# Fitting a minibinder to a bacterial ester cyclase

The binder covers a patch of a bacterial ester cyclase made of several strands, their neighboring loops and a helix near the C-terminus.

Target sequence: MTRGELNEIINNFFEAMNQYDVEKMGEFCTEDIVADEVAEPEPFSGVDAFKQAYSDLFQGYPNCTVKVEECSVDGSAVICQVRWRATNSGPFRGAEPTGKDVDLRIAYFFKLKDGKISRITEYYDVATLLVQQGQLEL

The 71-residue minibinder meets this surface with two helices joined by a loop.

Starting sequence: MKRKKKKSKKSRRKRRRIMRALEINLEKLKEIIDELSTEYDSKEYDAFIGEMRADIIKIERILEKLEKEEE

A model of the two together, with the target as the first chain:
């Protein structure tokens, strides 16, 4: 795949995310996509589970936005640094909403197979998130 | 003479959850750095790797502080 084709897929994926369109997000993914969030001990797989995870995220953070700040391509891998902004105004992962804002820099590591996303790894600084949510004092 | 603050059962459980989250974050951050350093040859990742190494130092300091507070 060309750099331009990779960039288009990833930009469309993030646009779908900004529209909270989990079905369209899933259309960019393989059926067996592996998702790995670095704040969680275990990755999970499957496009249905992936869509459910983002549906849960949008329930907890219904006004979230993602702004792509830069992307780098290396073969079939794409690394994007994004700014994610939201307010935790809904329930998330069994917790009551905090009502507090989030402003995080998130790195997305994408691997693509046959024009679809086959693996996503999300990195962010958990300590910053916990401070923003009033759960950790420095 | 320094007074020791009484810690609630709820406060202790919350601290342990936070520490586990930070330990997981630290372990995975080291794994990502290892992957980027061994599988990719691009100098464009060097600044990002440097940011992640700074995050490791930050998280280690926070963990050390939280461990002292459990005494």
């Amino acid at each position: 795949m060309t750099r331009g084709e990779l960039n288009e897929i990833i930009n469309n994926f993030f646009e779908a995310m900004n529209q909270y369109d989990v079905e369209k997000m899933g259309e960019f993914c393989t059926e067996d996509i592996v998702a790995d969030e670095v704040a969680e001990p275990e990755p999970f797989s499957g496009v249905d589970a992936f869509k459910q995870a983002y549906s849960d995220l949008f329930q907890g953070y219904p006004n979230c936005t993602v702004k792509v700040e830069e992307c780098s391509v290396d073969g079939s891998a794409v690394i994007c640094q994004v700014r994610w902004r939201a307010t935790n105004s809904g329930p998330f992962r069994g917790a009551e909403p905090t009502g507090k804002d989030v402003d995080l820099r998130i790195a997305y590591f994408f691997k693509l197979k046959d024009g679809k996303i086959s693996r996503i790894t999300e990195y962010y600084d958990v300590a910053t998130l916990l401070v923003q949510q009033g759960q950790l004092e420095l | 003479m320094k007074r020791k603050k009484k810690k609630s059962k709820k406060s202790r459980r919350k601290r342990r959850r936070i520490m586990r989250a930070l330990e997981i974050n630290l372990e995975k951050l080291k794994e990502i750095i290892d992957e980027l350093s061994t599988e990719y040859d691009s100098k464009e990742y060097d600044a990002f790797i440097g940011e992640m190494r700074a995050d490791i130092i930050k998280i280690e300091r926070i963990l050390e502080k939280l461990e002292k507070e459990e005494e």

Every structure and binding effect here is computed, and none is measured in a lab. Each mutant is built from the working design, the best so far, and compared with it. All mutations are in the binder.

## The strands and the C-terminal loop

Is binding better or worse with F to Y at position 48? Far better, by prediction. On the binder's second helix, F48 rests against target Q81, A107 and F109. Tyrosine keeps those contacts, reaches target I79 and hydrogen-bonds to Q81, suggesting that a ring with a polar tip suits this partly polar site. This mutant becomes the working design.

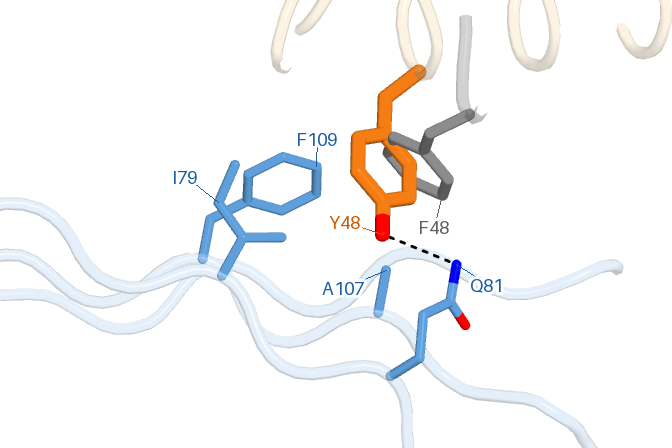
F to Y at position 48, with the old side chain gray, the new one orange, and target I79, Q81, A107 and F109 blue. In every panel, a dashed line is a polar contact in that particular model; the discussion ignores those that don't recur across predictions.

Does K to L at position 14 strengthen binding? No, predicted binding weakens sharply. The lysine, on the first helix, hydrogen-bonds to the backbone of target G134 and leans on Q135. Leucine finds no steady partner, and binder R17 also loses its bond to Q135.

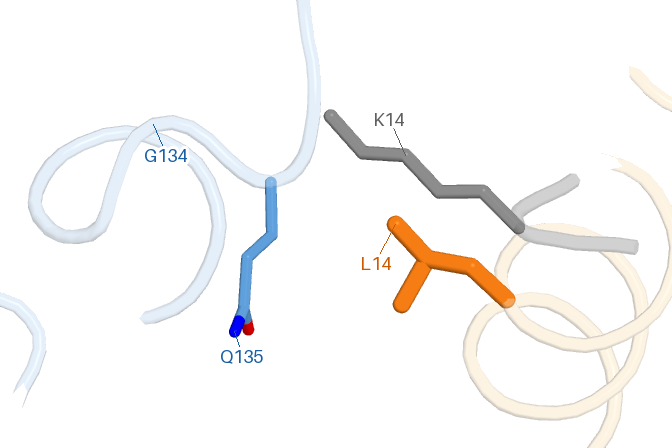
K to L at position 14, near target G134 and Q135.

## Along both binder helices

Do L to F at 29, Y to W at 40, E to D at 44 and I to V at 59 raise binding? No, they lower it greatly in the prediction. F29 keeps leucine's partners, but W40 trades a hydrogen bond with target K111 for packing on the strands. The shorter D44 loses target S72, and V59 leaves target A127. Lost hydrogen bonds may outweigh the added packing.

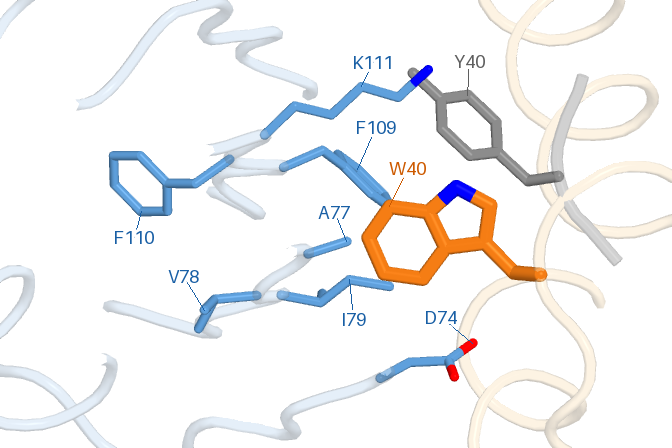
Y to W at position 40, among target D74, A77, I79, F109 and K111.

How is binding affected by I to Y at both 24 and 32, D to V at 55 and K to Y at 65? The computed effect is strongly negative. Y32 leaves target V38 and T121 for Y123, to which V55 cannot offer aspartate's hydrogen bond. Y24 loses target E40, while Y65 stays peripheral. No single mutation can be blamed.

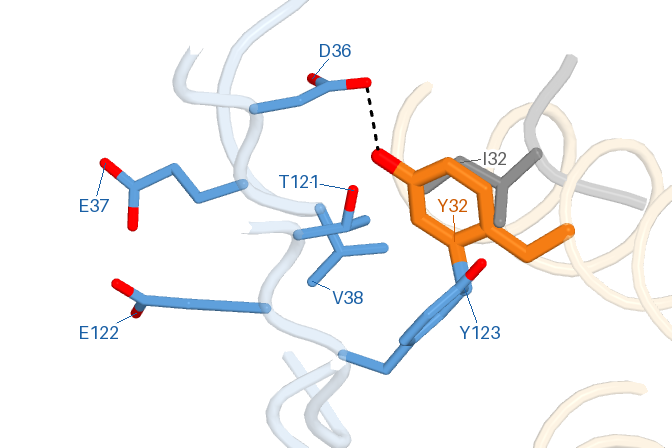
I to Y at position 32, near target V38, T121 and Y123.

What should we expect from L to W at 29, L to E at 36, D to G at 41 and D to F at 55? Much weaker predicted binding, with no reliable placement on the target. In the working design, L29 touches target V38 and Y123, L36 touches target F109, and D55 bonds to Y123. Extra bulk or charge may disrupt this fit.

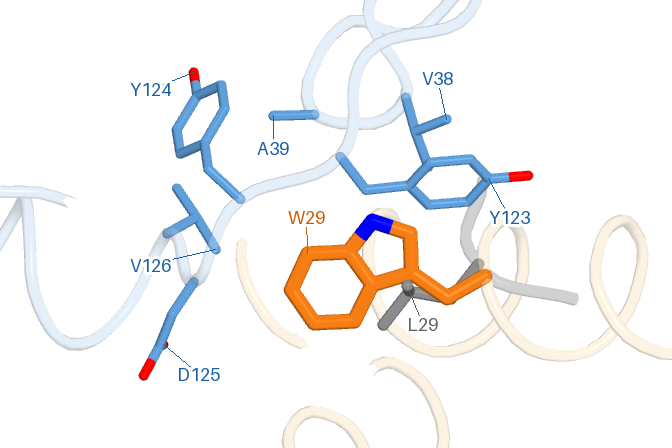
L to W at position 29, near target V38, Y123 and V126.

## The second helix and the connecting loop

Does Y to M at position 48 make a stronger or weaker binder? A weaker one, as modelled. Methionine still touches target I79, Q81 and F109, but loses A107 and the hydrogen bond to Q81. A flexible nonpolar chain seems an incomplete substitute for tyrosine.

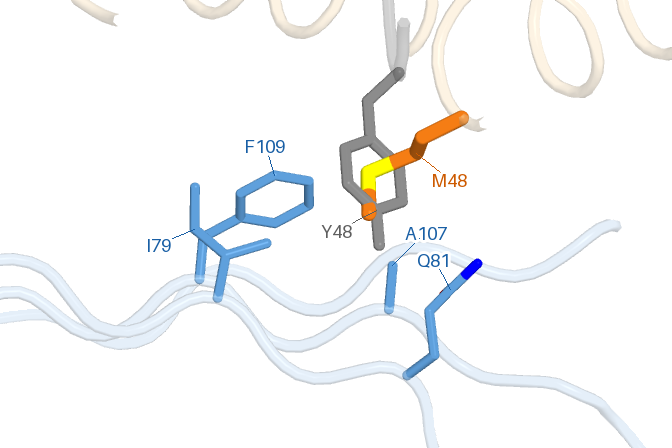
Y to M at position 48, with target I79, Q81, A107 and F109.

Is binding better or worse with Y to I at position 45? Neither, as the prediction hardly moves. Both residues lie against target I79 and F109, so the ring appears dispensable. The working design keeps Y45.

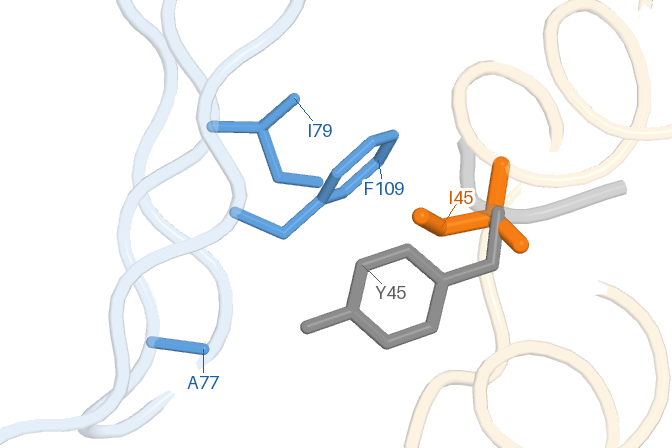
Y to I at position 45, beside target A77, I79 and F109.

Does K to Y at position 65 alone strengthen binding? No, computed binding roughly matches the working design. Either side chain only grazes the target's tail, so this mutation probably did not drive the earlier loss that included it.

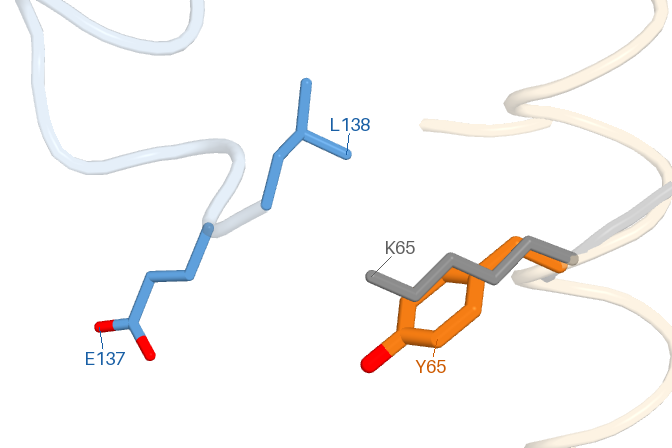
K to Y at position 65, near target E137 and L138.

Do D to N at 41, S to Q at 42, E to R at 44 and Y to N at 48 raise binding? No, predicted binding falls steeply. N48 still hydrogen-bonds to target Q81 but gives up the ring's packing, hinting that the bond alone is insufficient. Positions 42 and 44 also lose their hydrogen bonds to target D74 and S72, so the cause may be shared.

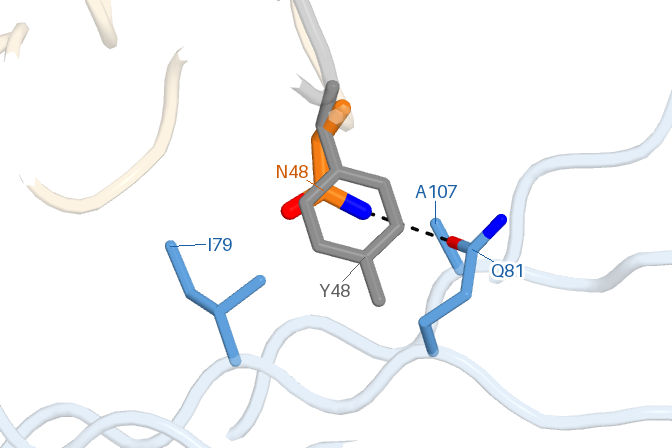
Y to N at position 48, with the old binder laid onto the new pose near target I79, Q81 and A107.

## The middle of the interface and its rim

How does I to D at position 32 affect binding? Very negatively in the prediction, which finds no dependable pose. Isoleucine sits against target V38 and T121. Aspartate probably replaces that packing with a partly buried charge near the target's acidic D36.

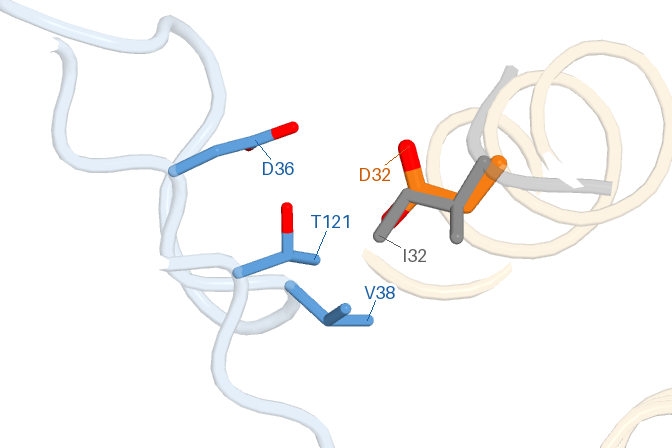
I to D at position 32, beside target D36, V38 and T121.

What is the expected effect of E to H at position 44? Essentially none. Histidine stays against target S72 without glutamate's hydrogen bond, suggesting that this bond contributes little.

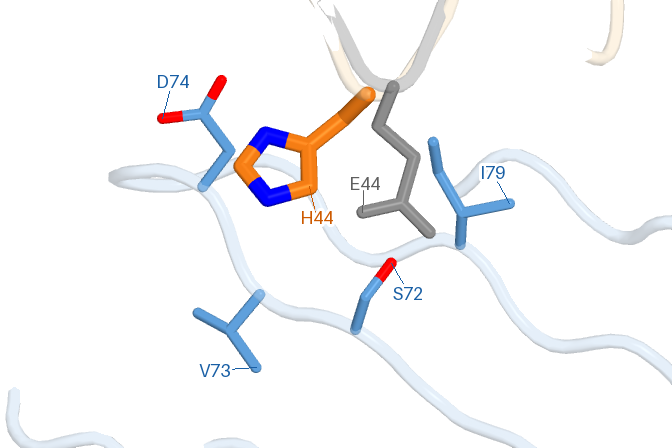
E to H at position 44, near target S72, V73, D74 and I79.

Is the binder stronger or weaker with K to Q at 14, N to Y at 25, E to N at 44 and I to K at 59? Weaker, by prediction. K59 gains a salt bridge to target D125, and Y25 bonds to the target backbone at Y124 instead of V38. However, Q14 loses the bond to target G134 and N44 leaves target S72. The earlier leucine result makes position 14 a plausible contributor.

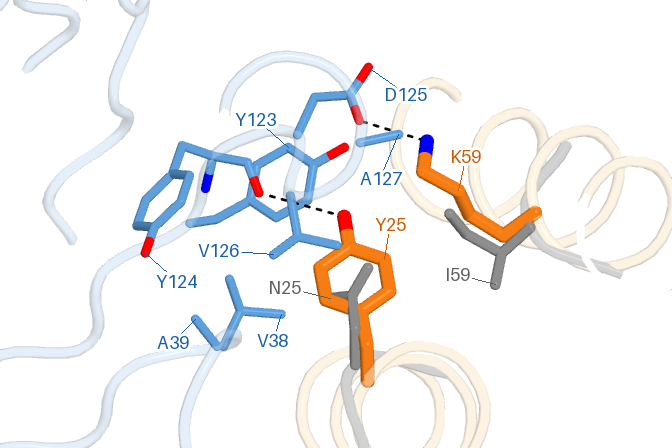
N to Y at 25 and I to K at 59, near target V38, Y124, D125 and V126.

Is binding better or worse with D to N at position 41 alone? It is predicted to stay about the same. Aspartate only brushes target D74 and asparagine makes no lasting contact, so little is lost.

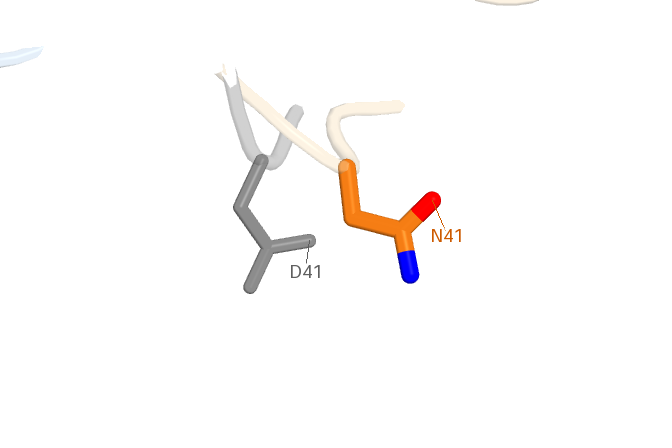
D to N at position 41, with no target residue close enough to draw.

## The first helix

Does K to P at position 28 strengthen binding? No, modelled binding weakens greatly, and the pose becomes uncertain. Lysine forms a salt bridge with target D36 and lies along E37 and V38. Proline removes the charge and probably distorts the helix too.

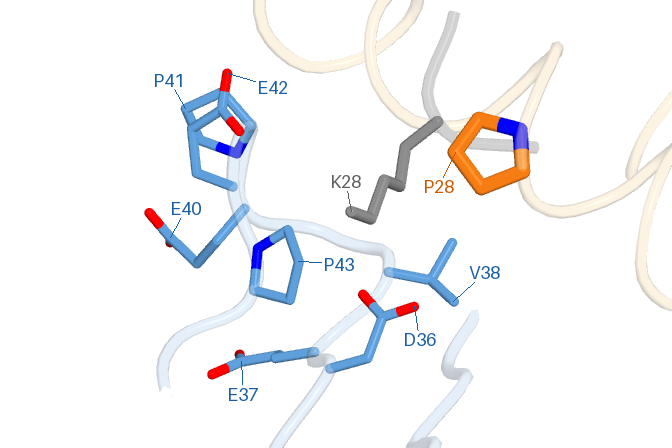
K to P at position 28, near target D36, E37, V38 and P41.

Does I to E at position 18 raise binding? No, it sharply lowers predicted binding, leaving no trustworthy pose. Isoleucine nestles against target L130 and Q135, and a carboxylate is probably a poor cover for that leucine.

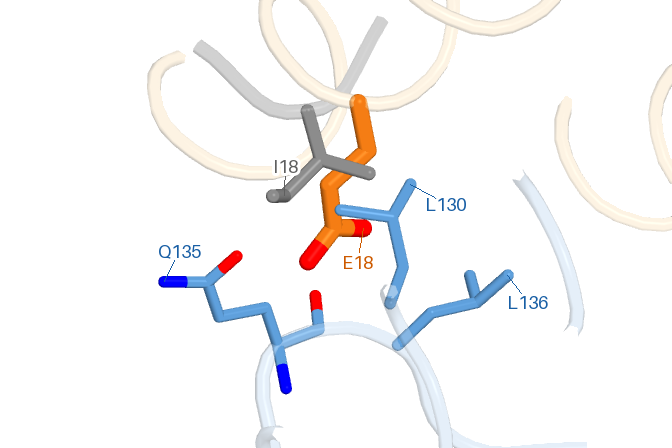
I to E at position 18, beside target L130, Q135 and L136.

## Around the target's D74 and C-terminal helix

How is binding affected by D to S at 41, S to A at 42, Y to A at 45 and D to N at 55? Positively, in the prediction. S41 and the backbone of A42 hydrogen-bond to target D74, while A45 gives up most of its packing. D55 bonded to target Y123 but sat near the like-charged target D125, whereas N55 bonds to D125. Relieved repulsion and a better anchored loop may both help, though neither is isolated. All four mutations enter the working design.

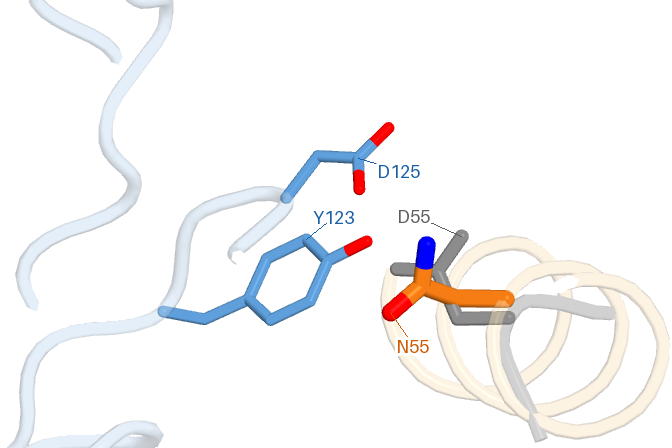
D to N at position 55, beside target Y123 and D125.

What should we expect from E to L at position 44? Little change in computed binding. Leucine trades the hydrogen bond to target S72 for broader packing that reaches A77 and I79, but binder A42 loses its hold on target D74. These changes may cancel, and E44 stays.

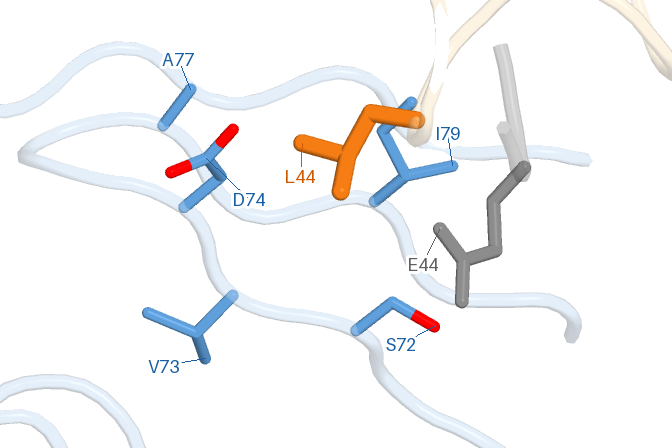
E to L at position 44, among target S72, V73, D74, A77 and I79.

Do R to A at 17, L to I at 22, E to Q at 39 and S to K at 41 make a stronger or weaker binder? A much weaker one, as predicted. A17 loses the hydrogen bond to target Q135, Q39 replaces a salt bridge to target K111 with neutral contacts, and K41 holds target D74 only through backbone bonding. I22 adds contact with target L136, apparently too little to compensate.

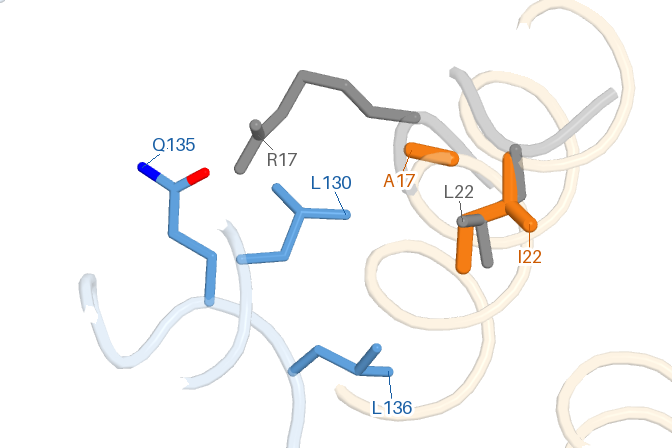
L to I at 22 and R to A at 17, near target L130, Q135 and L136.

## What this target wants

The best design carries S41, A42, A45, Y48 and N55, and is predicted to bind far better than the start.

Final sequence: MKRKKKKSKKSRRKRRRIMRALEINLEKLKEIIDELSTEYSAKEADAYIGEMRANIIKIERILEKLEKEEE

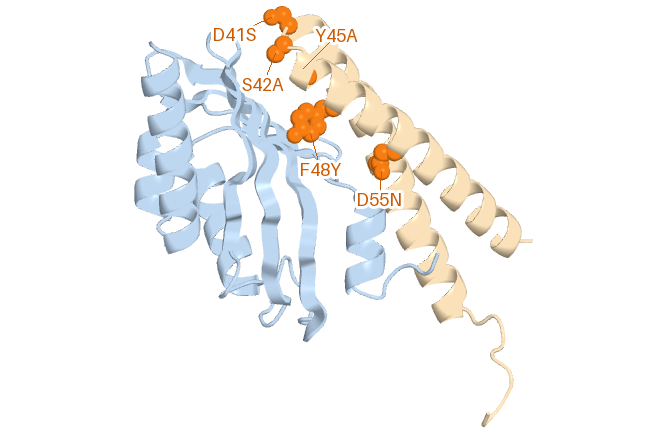
The final complex, with the target pale blue, the binder pale orange and side chains that differ from the start as orange spheres.

The predictions favor tyrosine at binder position 48, where it both packs on the strands and bonds to target Q81. They also favor nonpolar side chains along the first helix, most clearly I18 against target L130 and I32 against target V38 and T121. Binder L22, L29 and L36 extend that face, though they are only tested alongside other mutations.

Around this core, the predictions favor matched polar partners: K14 and R17 by target Q135, K28 opposite target D36, and E39 opposite target K111. Neutral N55 beside target D125 and small loop residues by target D74 are favored as part of a group. Binder positions 44, 45 and 65 tolerate the single swaps tried.

The changes to avoid, on these predictions, are acids on the nonpolar face, proline within the first helix, and losing the lysine at 14 or the ring at 48.